# Mutational analysis of a nanobody against a bacterial cupin

The target was a cupin from Gammaproteobacteria, possibly a single domain of a larger protein. The site addressed by the binder, a nanobody (VHH), consisted of strands and neighbouring loops bearing aromatic and acidic side chains.

Target sequence: MAKPKNRADLPEGFTYRGTLPTDPNGVELMLEGWDAGTSEPPHCHPGDDMTVMSQGEMHVQFYVVENNKLVKDGPVEIYKQGETAYIRKGQIHSVNYVNTCKLVYVHNGAFDFIESELPMADDA

Starting nanobody sequence: EVQLVESGGGVVQPGGSLRLSCAASGFTVGFSAMYWYRQAAGIERELIAYINAYGYIDYVDSVKGRFTISRDNSENTMYLQMNSLRAEDTGLYYCARSRIARYRGPPEESDIDHWGQGTLVTVSS

The two are predicted to dock like this:
């Protein structure tokens, strides 16, 4: 499946850079919307990213791996309009969109969503 | 209240085309993971295509190259363009929405929170 090609919806002044062949200093921006109550399961990304909230409230829970299980790493982080979440390459996190959210997602390299296969430590 | 209403089904000859619509209300199609399923008589319902909020699209192998999923956010409607129809494409076609955002792969059916009522497609000579 080829990557999406039409990025004409990027804000004026932003630079779109593809992943293949890629400029290693390039970034891709996505304009995203999520309905209230949508969640993302625990996952990570192959590159660093940041999310700028333009509307709504997004909750992020980070995880680490201990004994082949996912363990919550700190409290839920809460991001509201105008706030920015930073997620580093490989950081496992889950997301809840409390209300209708709009956001700008910025990442380097090829986008991927690497869902964790490990069980939660507290599920027992 | 969330509702999904399919339309565009009908009777068509092999090699023909149909365009299905899934009109949505109570949520925004462009902000959701949306799915097309079909169910032939005596068979379990199967996923055939999906589009997620990221715009990622995928199809099962049996329909690749023949079916095209799309959406029109101004009409809050998802579409399935079905070309080169075959007898095995006969069935009841459902649209569905998931509350779980995945990037790739089929949803777990437990993740589907709303189903349409279905529209019948019959491919016969």
């Amino acid at each position: 499946m080829a990557k999406p090609k039409n990025r004409a919806d990027l804000p004026e002044g932003f630079t779109y850079r593809g992943t293949l062949p890629t400029d290693p200093n390039g970034v891709e921006l996505m304009l995203e919307g999520w309905d209230a109550g949508t969640s993302e399961p625990p996952h990570c990304h192959p590159g660093d990213d940041m999310t700028v909230m333009s509307q709504g409230e997004m909750h992020v829970q980070f995880y680490v791996v201990e004994n082949n299980k996912l363990v919550k790493d700190g409290p839920v982080e809460i991001y509201k309009q105008g706030e920015t979440a930073y997620i580093r390459k490989g950081q496992i996190h889950s997301v809840n969109y409390v209300n209708t959210c709009k956001l700008v997602y910025v990442h380097n390299g090829a986008f991927d969503f690497i869902e964790s296969e490990l069980p939660m430590a507290d599920d027992a | 209240e969330v509702q999904l209403v399919e339309s565009g089904g009908g009777v068509v000859q092999p090699g023909g085309s149909l365009r299905l619509s899934c009109a949505a209300s109570g949520f925004t199609v462009g902000f959701s993971a949306m799915y097309w399923y079909r169910q032939a008589a005596g068979i379990e319902r199967e996923l055939i295509a999906y589009i997620n909020a990221y715009g990622y699209i995928d199809y099962v192998d049996s329909v690749k190259g023949r079916f095209t999923i799309s959406r029109d956010n101004s009409e809050n409607t998802m579409y399935l363009q079905m070309n080169s129809l075959r007898a095995e494409d006969t069935g009841l076609y459902y649209c569905a929405r998931s509350r779980i955002a995945r990037y790739r792969g089929p949803p777990e059916e437990s993740d589907i929170d709303h189903w349409g009522q279905g529209t019948l497609v019959t491919v016969s000579s």

All structures and binding effects described here were computed, not measured. Residues are numbered sequentially along each chain rather than by an antibody scheme.

In the starting model, binder Phe31 in CDR1, Ala53 and Tyr54 in CDR2, and Ala101 in CDR3 gathered around target Trp34. The backbones of binder Arg99 and Ala101 hydrogen-bonded to that of target Ser39, while binder Arg102, Tyr103 and Arg104 met the target loop running from Phe111 to Glu115. In each trial, a script introduced mutations into the best design so far, called the incumbent, and the variant was compared with it.

## The CDR3 contacts and CDR1

In trial 1, the predicted effect of T28H+Y103W was to weaken binding. Binder Thr28 had only grazed target Asp35, whereas binder Tyr103 had rested against target Phe111 and Phe113. The variant could not be placed reliably on the target, and this trial alone did not separate the two mutations. The starting design was kept.

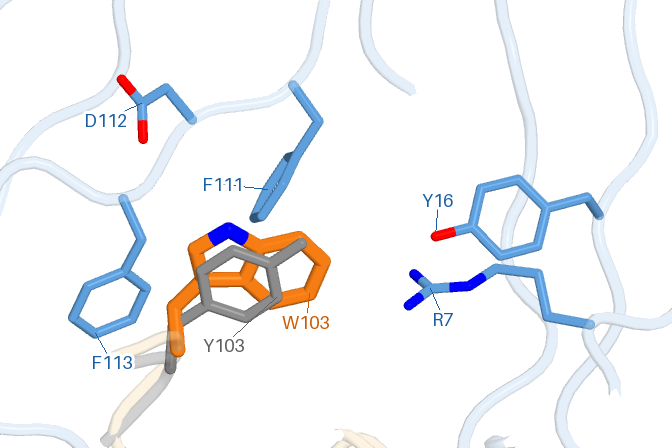
Y103W is shown with target Phe111, Asp112 and Phe113, with the old side chain in gray, the new one in orange and target residues in blue. Here and below, any dashes link polar atoms that lie close in one sampled model; only those that persist from model to model count as bonds in the text.

In trial 2, the R102F variant was predicted to lose a great deal of affinity. Binder Arg102 had formed a salt bridge with target Glu115, which an uncharged phenylalanine ring cannot do. No dependable model of the complex emerged, but the result suggested that this charge pair mattered. The mutation was dropped.

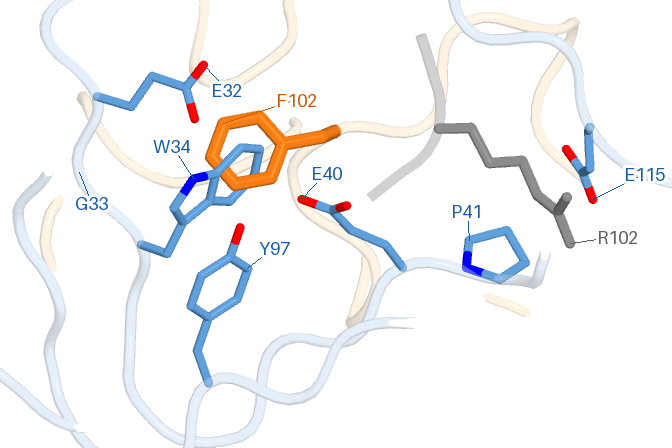
R102F is overlaid on the earlier design's pose, near target Glu40, Pro41 and Glu115.

Introducing F31V+A101Y in trial 3 brought a large decline in computed binding. Binder Phe31 had lain against target Gly33, Trp34, Thr100 and Lys102, and binder Ala101 had touched target Trp34 beside the backbone pairing. Valine may have been too short to cover the first patch, or tyrosine too bulky for the second. The variant's placement was too uncertain to decide, and it was rejected.

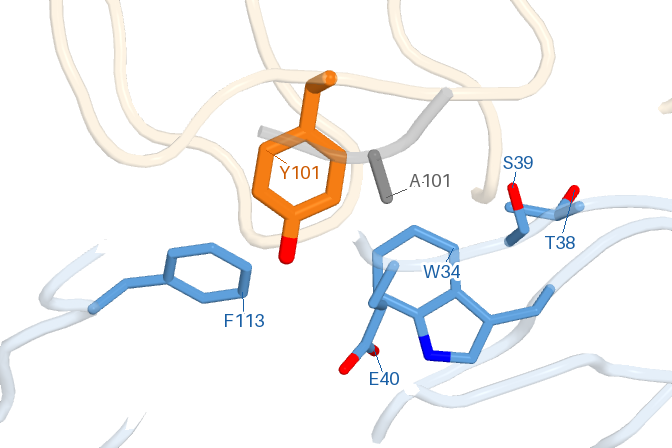
A101Y is overlaid on the earlier design's pose, beside target Trp34, Thr38, Ser39 and Glu40.

## The aromatic surface around target Trp34 and Phe111

Applied to the same incumbent in trial 4, Y54T+A101I was predicted to be highly detrimental to binding. Binder Tyr54 had spanned target Met30, Trp34 and Phe111, a reach that threonine lacks. Isoleucine meanwhile put a branched side chain where binder Ala101 had sat close to the target strand. Either change could explain the lack of a well-defined complex, and neither was retained.

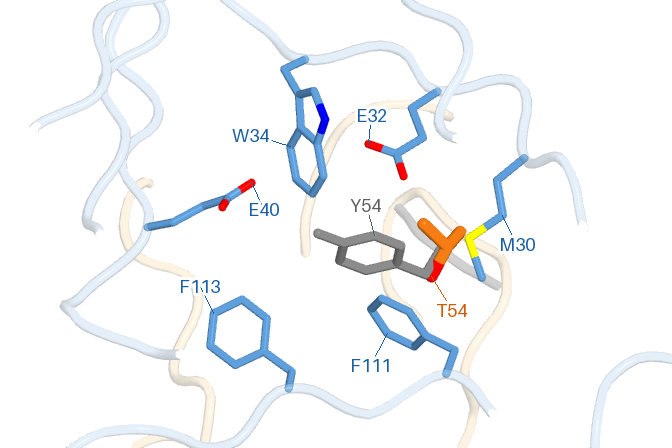
Y54T is overlaid on the earlier design's pose, among target Met30, Trp34 and Phe111.

The Y103W variant of trial 5, set against the incumbent, was modelled as a roughly equivalent binder. Like tyrosine, tryptophan lay against target Phe111 and Phe113, although binder Phe31 lost contact with target Thr100 and Lys102, and binder Tyr54 with target Met30. The larger ring thus appeared tolerated, which pointed to T28H, alone or in combination, as the source of the decline in trial 1. The incumbent was unchanged.

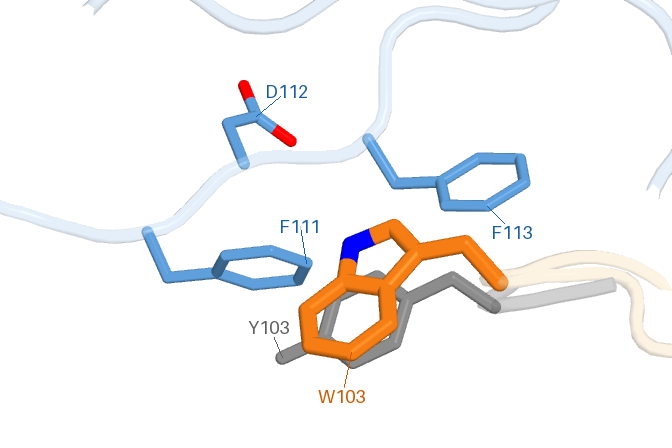
Y103W is shown beside target Phe111, Asp112 and Phe113.

What Y54N+R99F did in trial 6 was to weaken predicted binding sharply. Asparagine removed the ring with which binder Tyr54 had covered a hydrophobic patch. Binder Arg99 had bonded to target Ser39 through its backbone, which phenylalanine could in principle still do. With no trustworthy arrangement to inspect, the loss could not be assigned to either mutation, and both were discarded.

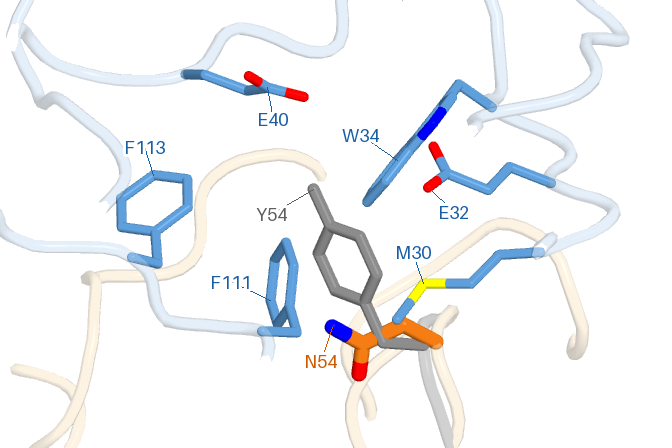
Y54N is overlaid on the earlier design's pose, with target Met30, Trp34 and Phe111 nearby.

In trial 7, the Y54E+Y103F variant was expected to lose much of its affinity, and it was set aside. Glutamate replaced the ring of binder Tyr54 with a negative charge near target Glu32 and Glu40, making repulsion plausible. Phenylalanine kept the ring that had met target Phe111 and Phe113, removing only a hydroxyl. Y54E was chemically the more drastic change, but it was not isolated, and the variant's contacts remained unresolved.

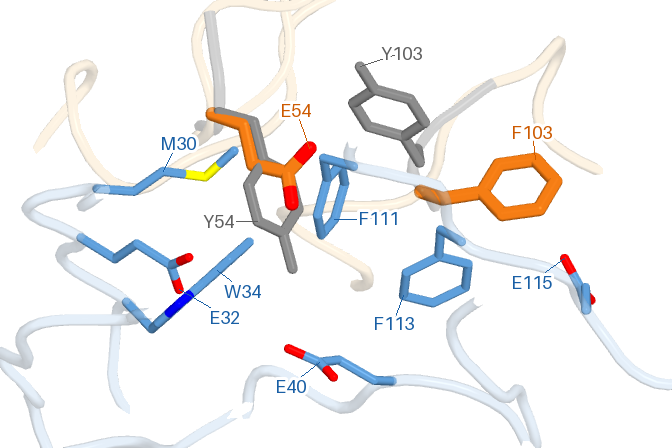
Y54E+Y103F is overlaid on the earlier design's pose, with target Glu32, Trp34, Glu40, Phe111 and Phe113.

Introducing F31M+R102W in trial 8 produced a steep fall in modelled binding. Methionine replaced the flat ring of binder Phe31 beside target Trp34 with a flexible chain, and tryptophan removed the charge that had paired with target Glu115. The complex could not be modelled with confidence. The outcome agreed with trial 2, although the share due to F31M was unknown, and the starting design remained the incumbent.

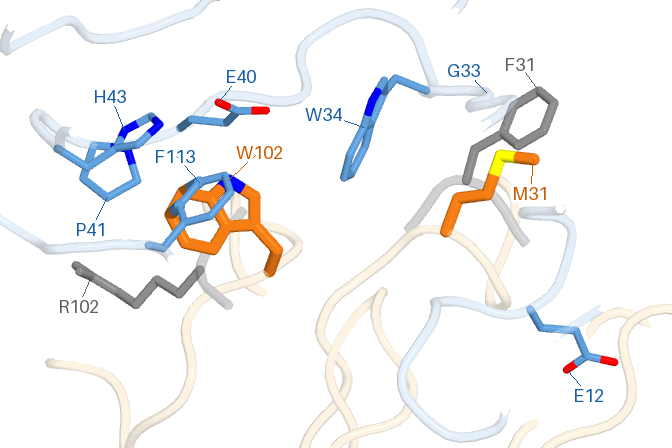
F31M+R102W is shown with target Gly33, Trp34, Glu40, Pro41 and Phe113.

## The target strands at Trp34 and Ser39

Applied to this binder in trial 9, A53V+R99K was predicted to be beneficial for binding. Binder Val53 touched target Trp34 as alanine had, and binder Lys99 preserved the backbone hydrogen bond to target Ser39. Valine may have filled the space beside the indole ring more fully, but the unchanged contacts did not explain the gain, and neither mutation was tested alone. Both were carried forward in the new incumbent.

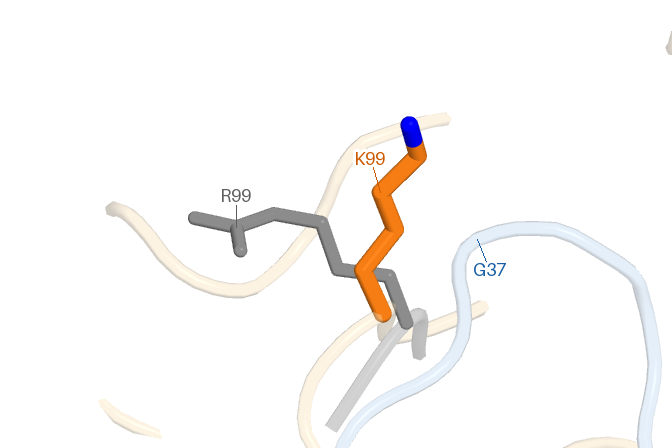
R99K is shown near target Gly37.

Set against that incumbent, the V53I+A101L variant of trial 10 was a weaker binder by prediction. Binder Ile53 still met target Trp34. Binder Leu101 kept the contacts of alanine with target Trp34 and Ser39 and also reached target Thr38 and Glu40. The added contact evidently did not pay, perhaps because it put hydrocarbon against polar groups or because the larger side chains crowded the site. Binder Val53 and Ala101 were retained.

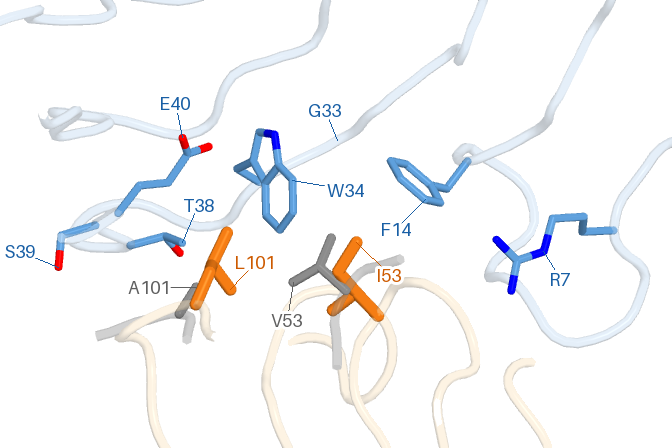
V53I+A101L is shown with target Trp34, Thr38, Ser39 and Glu40.

## The binder side chains facing target Phe111

In trial 11, the computed effect of Y103G was to weaken binding. Where binder Tyr103 had leaned on target Phe111 and Phe113, glycine only brushed target Phe113 and Glu115. Binder Tyr54 gained a contact with target Phe113, apparently without making up the difference. Together with the tolerance of tryptophan, this suggested that the target's phenylalanines favored a large ring opposite them, though glycine may also have loosened CDR3. Tyrosine was kept.

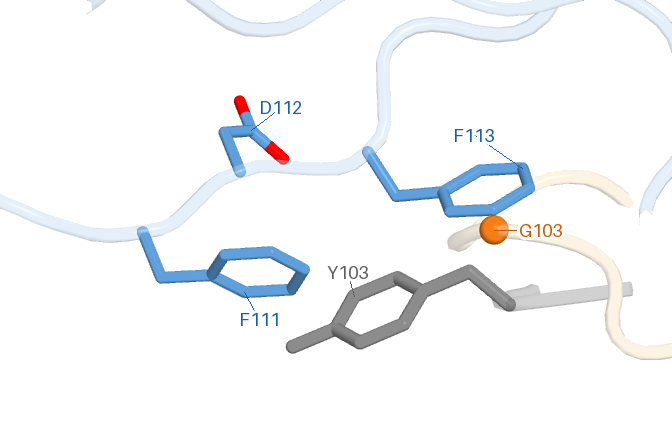
Y103G is shown opposite target Phe111, Asp112 and Phe113.

In trial 12, the Y54R variant was predicted to gain substantially in affinity. In the incumbent, binder Tyr54 had contacted target Trp34 and Phe111 and hydrogen-bonded to target Glu40. Arginine kept both aromatic contacts, lay along target Glu32, and formed salt bridges with target Glu32 and Glu40. Elsewhere, binder Arg104 gained a hydrogen bond to the backbone of target Phe113.

Arginine probably suited this position because it is long enough to lie against the rings while bringing a positive charge to the carboxylates. Threonine, asparagine and glutamate, each tried here alongside another mutation, lack that combination. Y54R joined A53V+R99K in the incumbent.

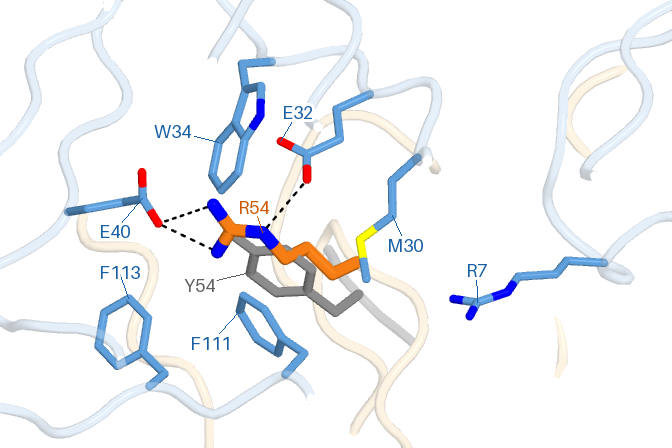
Y54R is shown among target Glu32, Trp34, Glu40 and Phe111.

## The CDR1 edge near target Asp35

Introducing S32R+E108R in trial 13 led to a large decline in predicted binding. Binder Ser32 had made only slight contact with target Asp35 and Thr38. Arginine there pressed against target Thr38 and hydrogen-bonded both to it and to the backbone of target Ala36. Binder position 108 had no persistent target contact before or after.

Elsewhere, binder Phe31 picked up target Phe14 and binder Arg71 met target Pro11, but binder Asp72 came close to the like-charged target Glu12, and binder Arg104 lost its bond to target Phe113. These changes suggested an unfavorable shift in how the nanobody sat, although the mutations were not separated. Neither was kept.

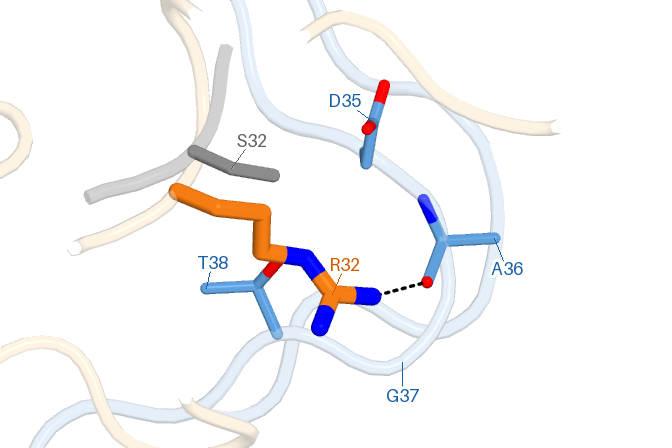
S32R is shown beside target Asp35, Ala36, Gly37 and Thr38.

## CDR3 from binder Ile100 to Arg104

Applied to the incumbent in trial 14, I100T+Y103T was predicted to be strongly detrimental to binding. Binder Ile100 had rested on target Pro41, and binder Tyr103 on target Phe111 and Phe113. The smaller, more polar threonines presumably offered too little hydrophobic surface at one or both places. The variant had no clearly defined position on the target and was rejected.

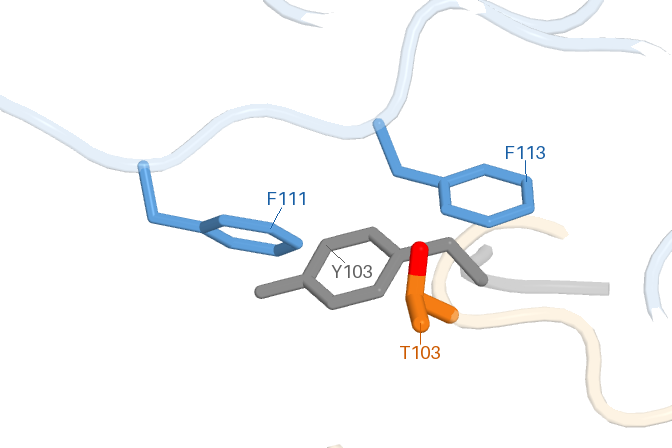
Y103T is shown with target Phe111 and Phe113.

The R102F+Y103R variant of trial 15, set against the incumbent, was computed to be a far weaker binder. Binder Arg102 had faced target Glu115, and binder Tyr103 the target's phenylalanines, so the mutations reversed the order of charge and ring. No reliable complex was obtained, and the variant was dropped. As in trials 2 and 8, the result was consistent with a need for arginine at binder position 102, and an arginine next door did not rescue this variant.

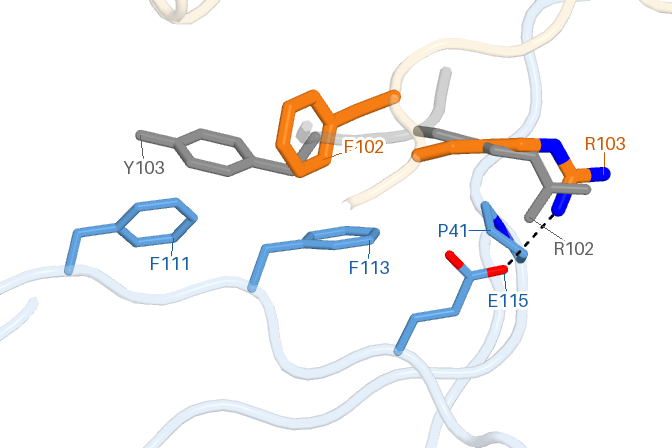
R102F+Y103R is shown with target Pro41, Phe111, Phe113 and Glu115.

What A101M+R104N did in trial 16 was to weaken modelled binding greatly. Methionine added bulk where binder Ala101 had fitted against target Trp34. Asparagine removed the charge and reach with which binder Arg104 had engaged target Asp112 and the backbone of target Phe113. The variant's contacts could not be established, so either change may have been responsible, and the incumbent stood.

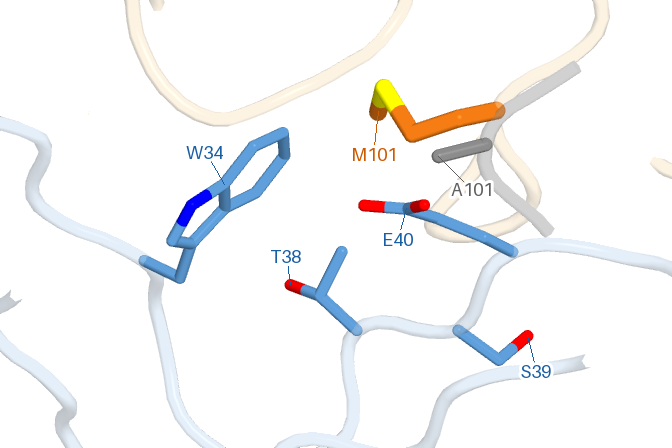
A101M is shown beside target Trp34, Thr38, Ser39 and Glu40.

## The interface as a whole

The best design was the incumbent from trial 12, carrying A53V+Y54R+R99K. It was predicted to bind far better than the starting nanobody, and its interface was modelled with confidence.

Final nanobody sequence: EVQLVESGGGVVQPGGSLRLSCAASGFTVGFSAMYWYRQAAGIERELIAYINVRGYIDYVDSVKGRFTISRDNSENTMYLQMNSLRAEDTGLYYCARSKIARYRGPPEESDIDHWGQGTLVTVSS

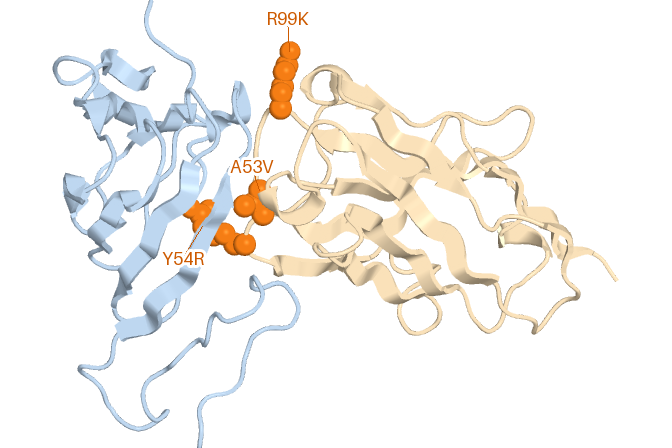
The whole final complex is shown with the target in pale blue, the binder in pale orange and the side chains changed by A53V+Y54R+R99K as orange spheres.

The predictions favored a binder that covered the target's aromatic side chains while pairing positive charges with the adjacent acids. The clearest preferences were for arginine at binder position 54, lying on target Trp34 and Phe111 and bridging to Glu32 and Glu40, and for arginine at binder position 102, opposite target Glu115. Binder position 103 favored an aromatic ring against target Phe111 and Phe113, with tyrosine and tryptophan about equal.

Evidence from paired mutations was less direct. It supported keeping binder Phe31 and Val53 against target Trp34, binder Ile100 on target Pro41, and binder Arg104 by target Asp112. It also favored binder Lys99 and a small Ala101, both pairing through their backbones with target Ser39. Binder Arg97 formed a salt bridge with target Asp35 in the final model but was never varied.

The predictions disfavored variants with a short or acidic residue at binder position 54, an aromatic residue at 102, no ring at 103, or any of the bulkier residues tried at 101. Extra contacts or extra positive charge were not enough in themselves: charge was favored where it met a target carboxylate and left the surrounding packing intact.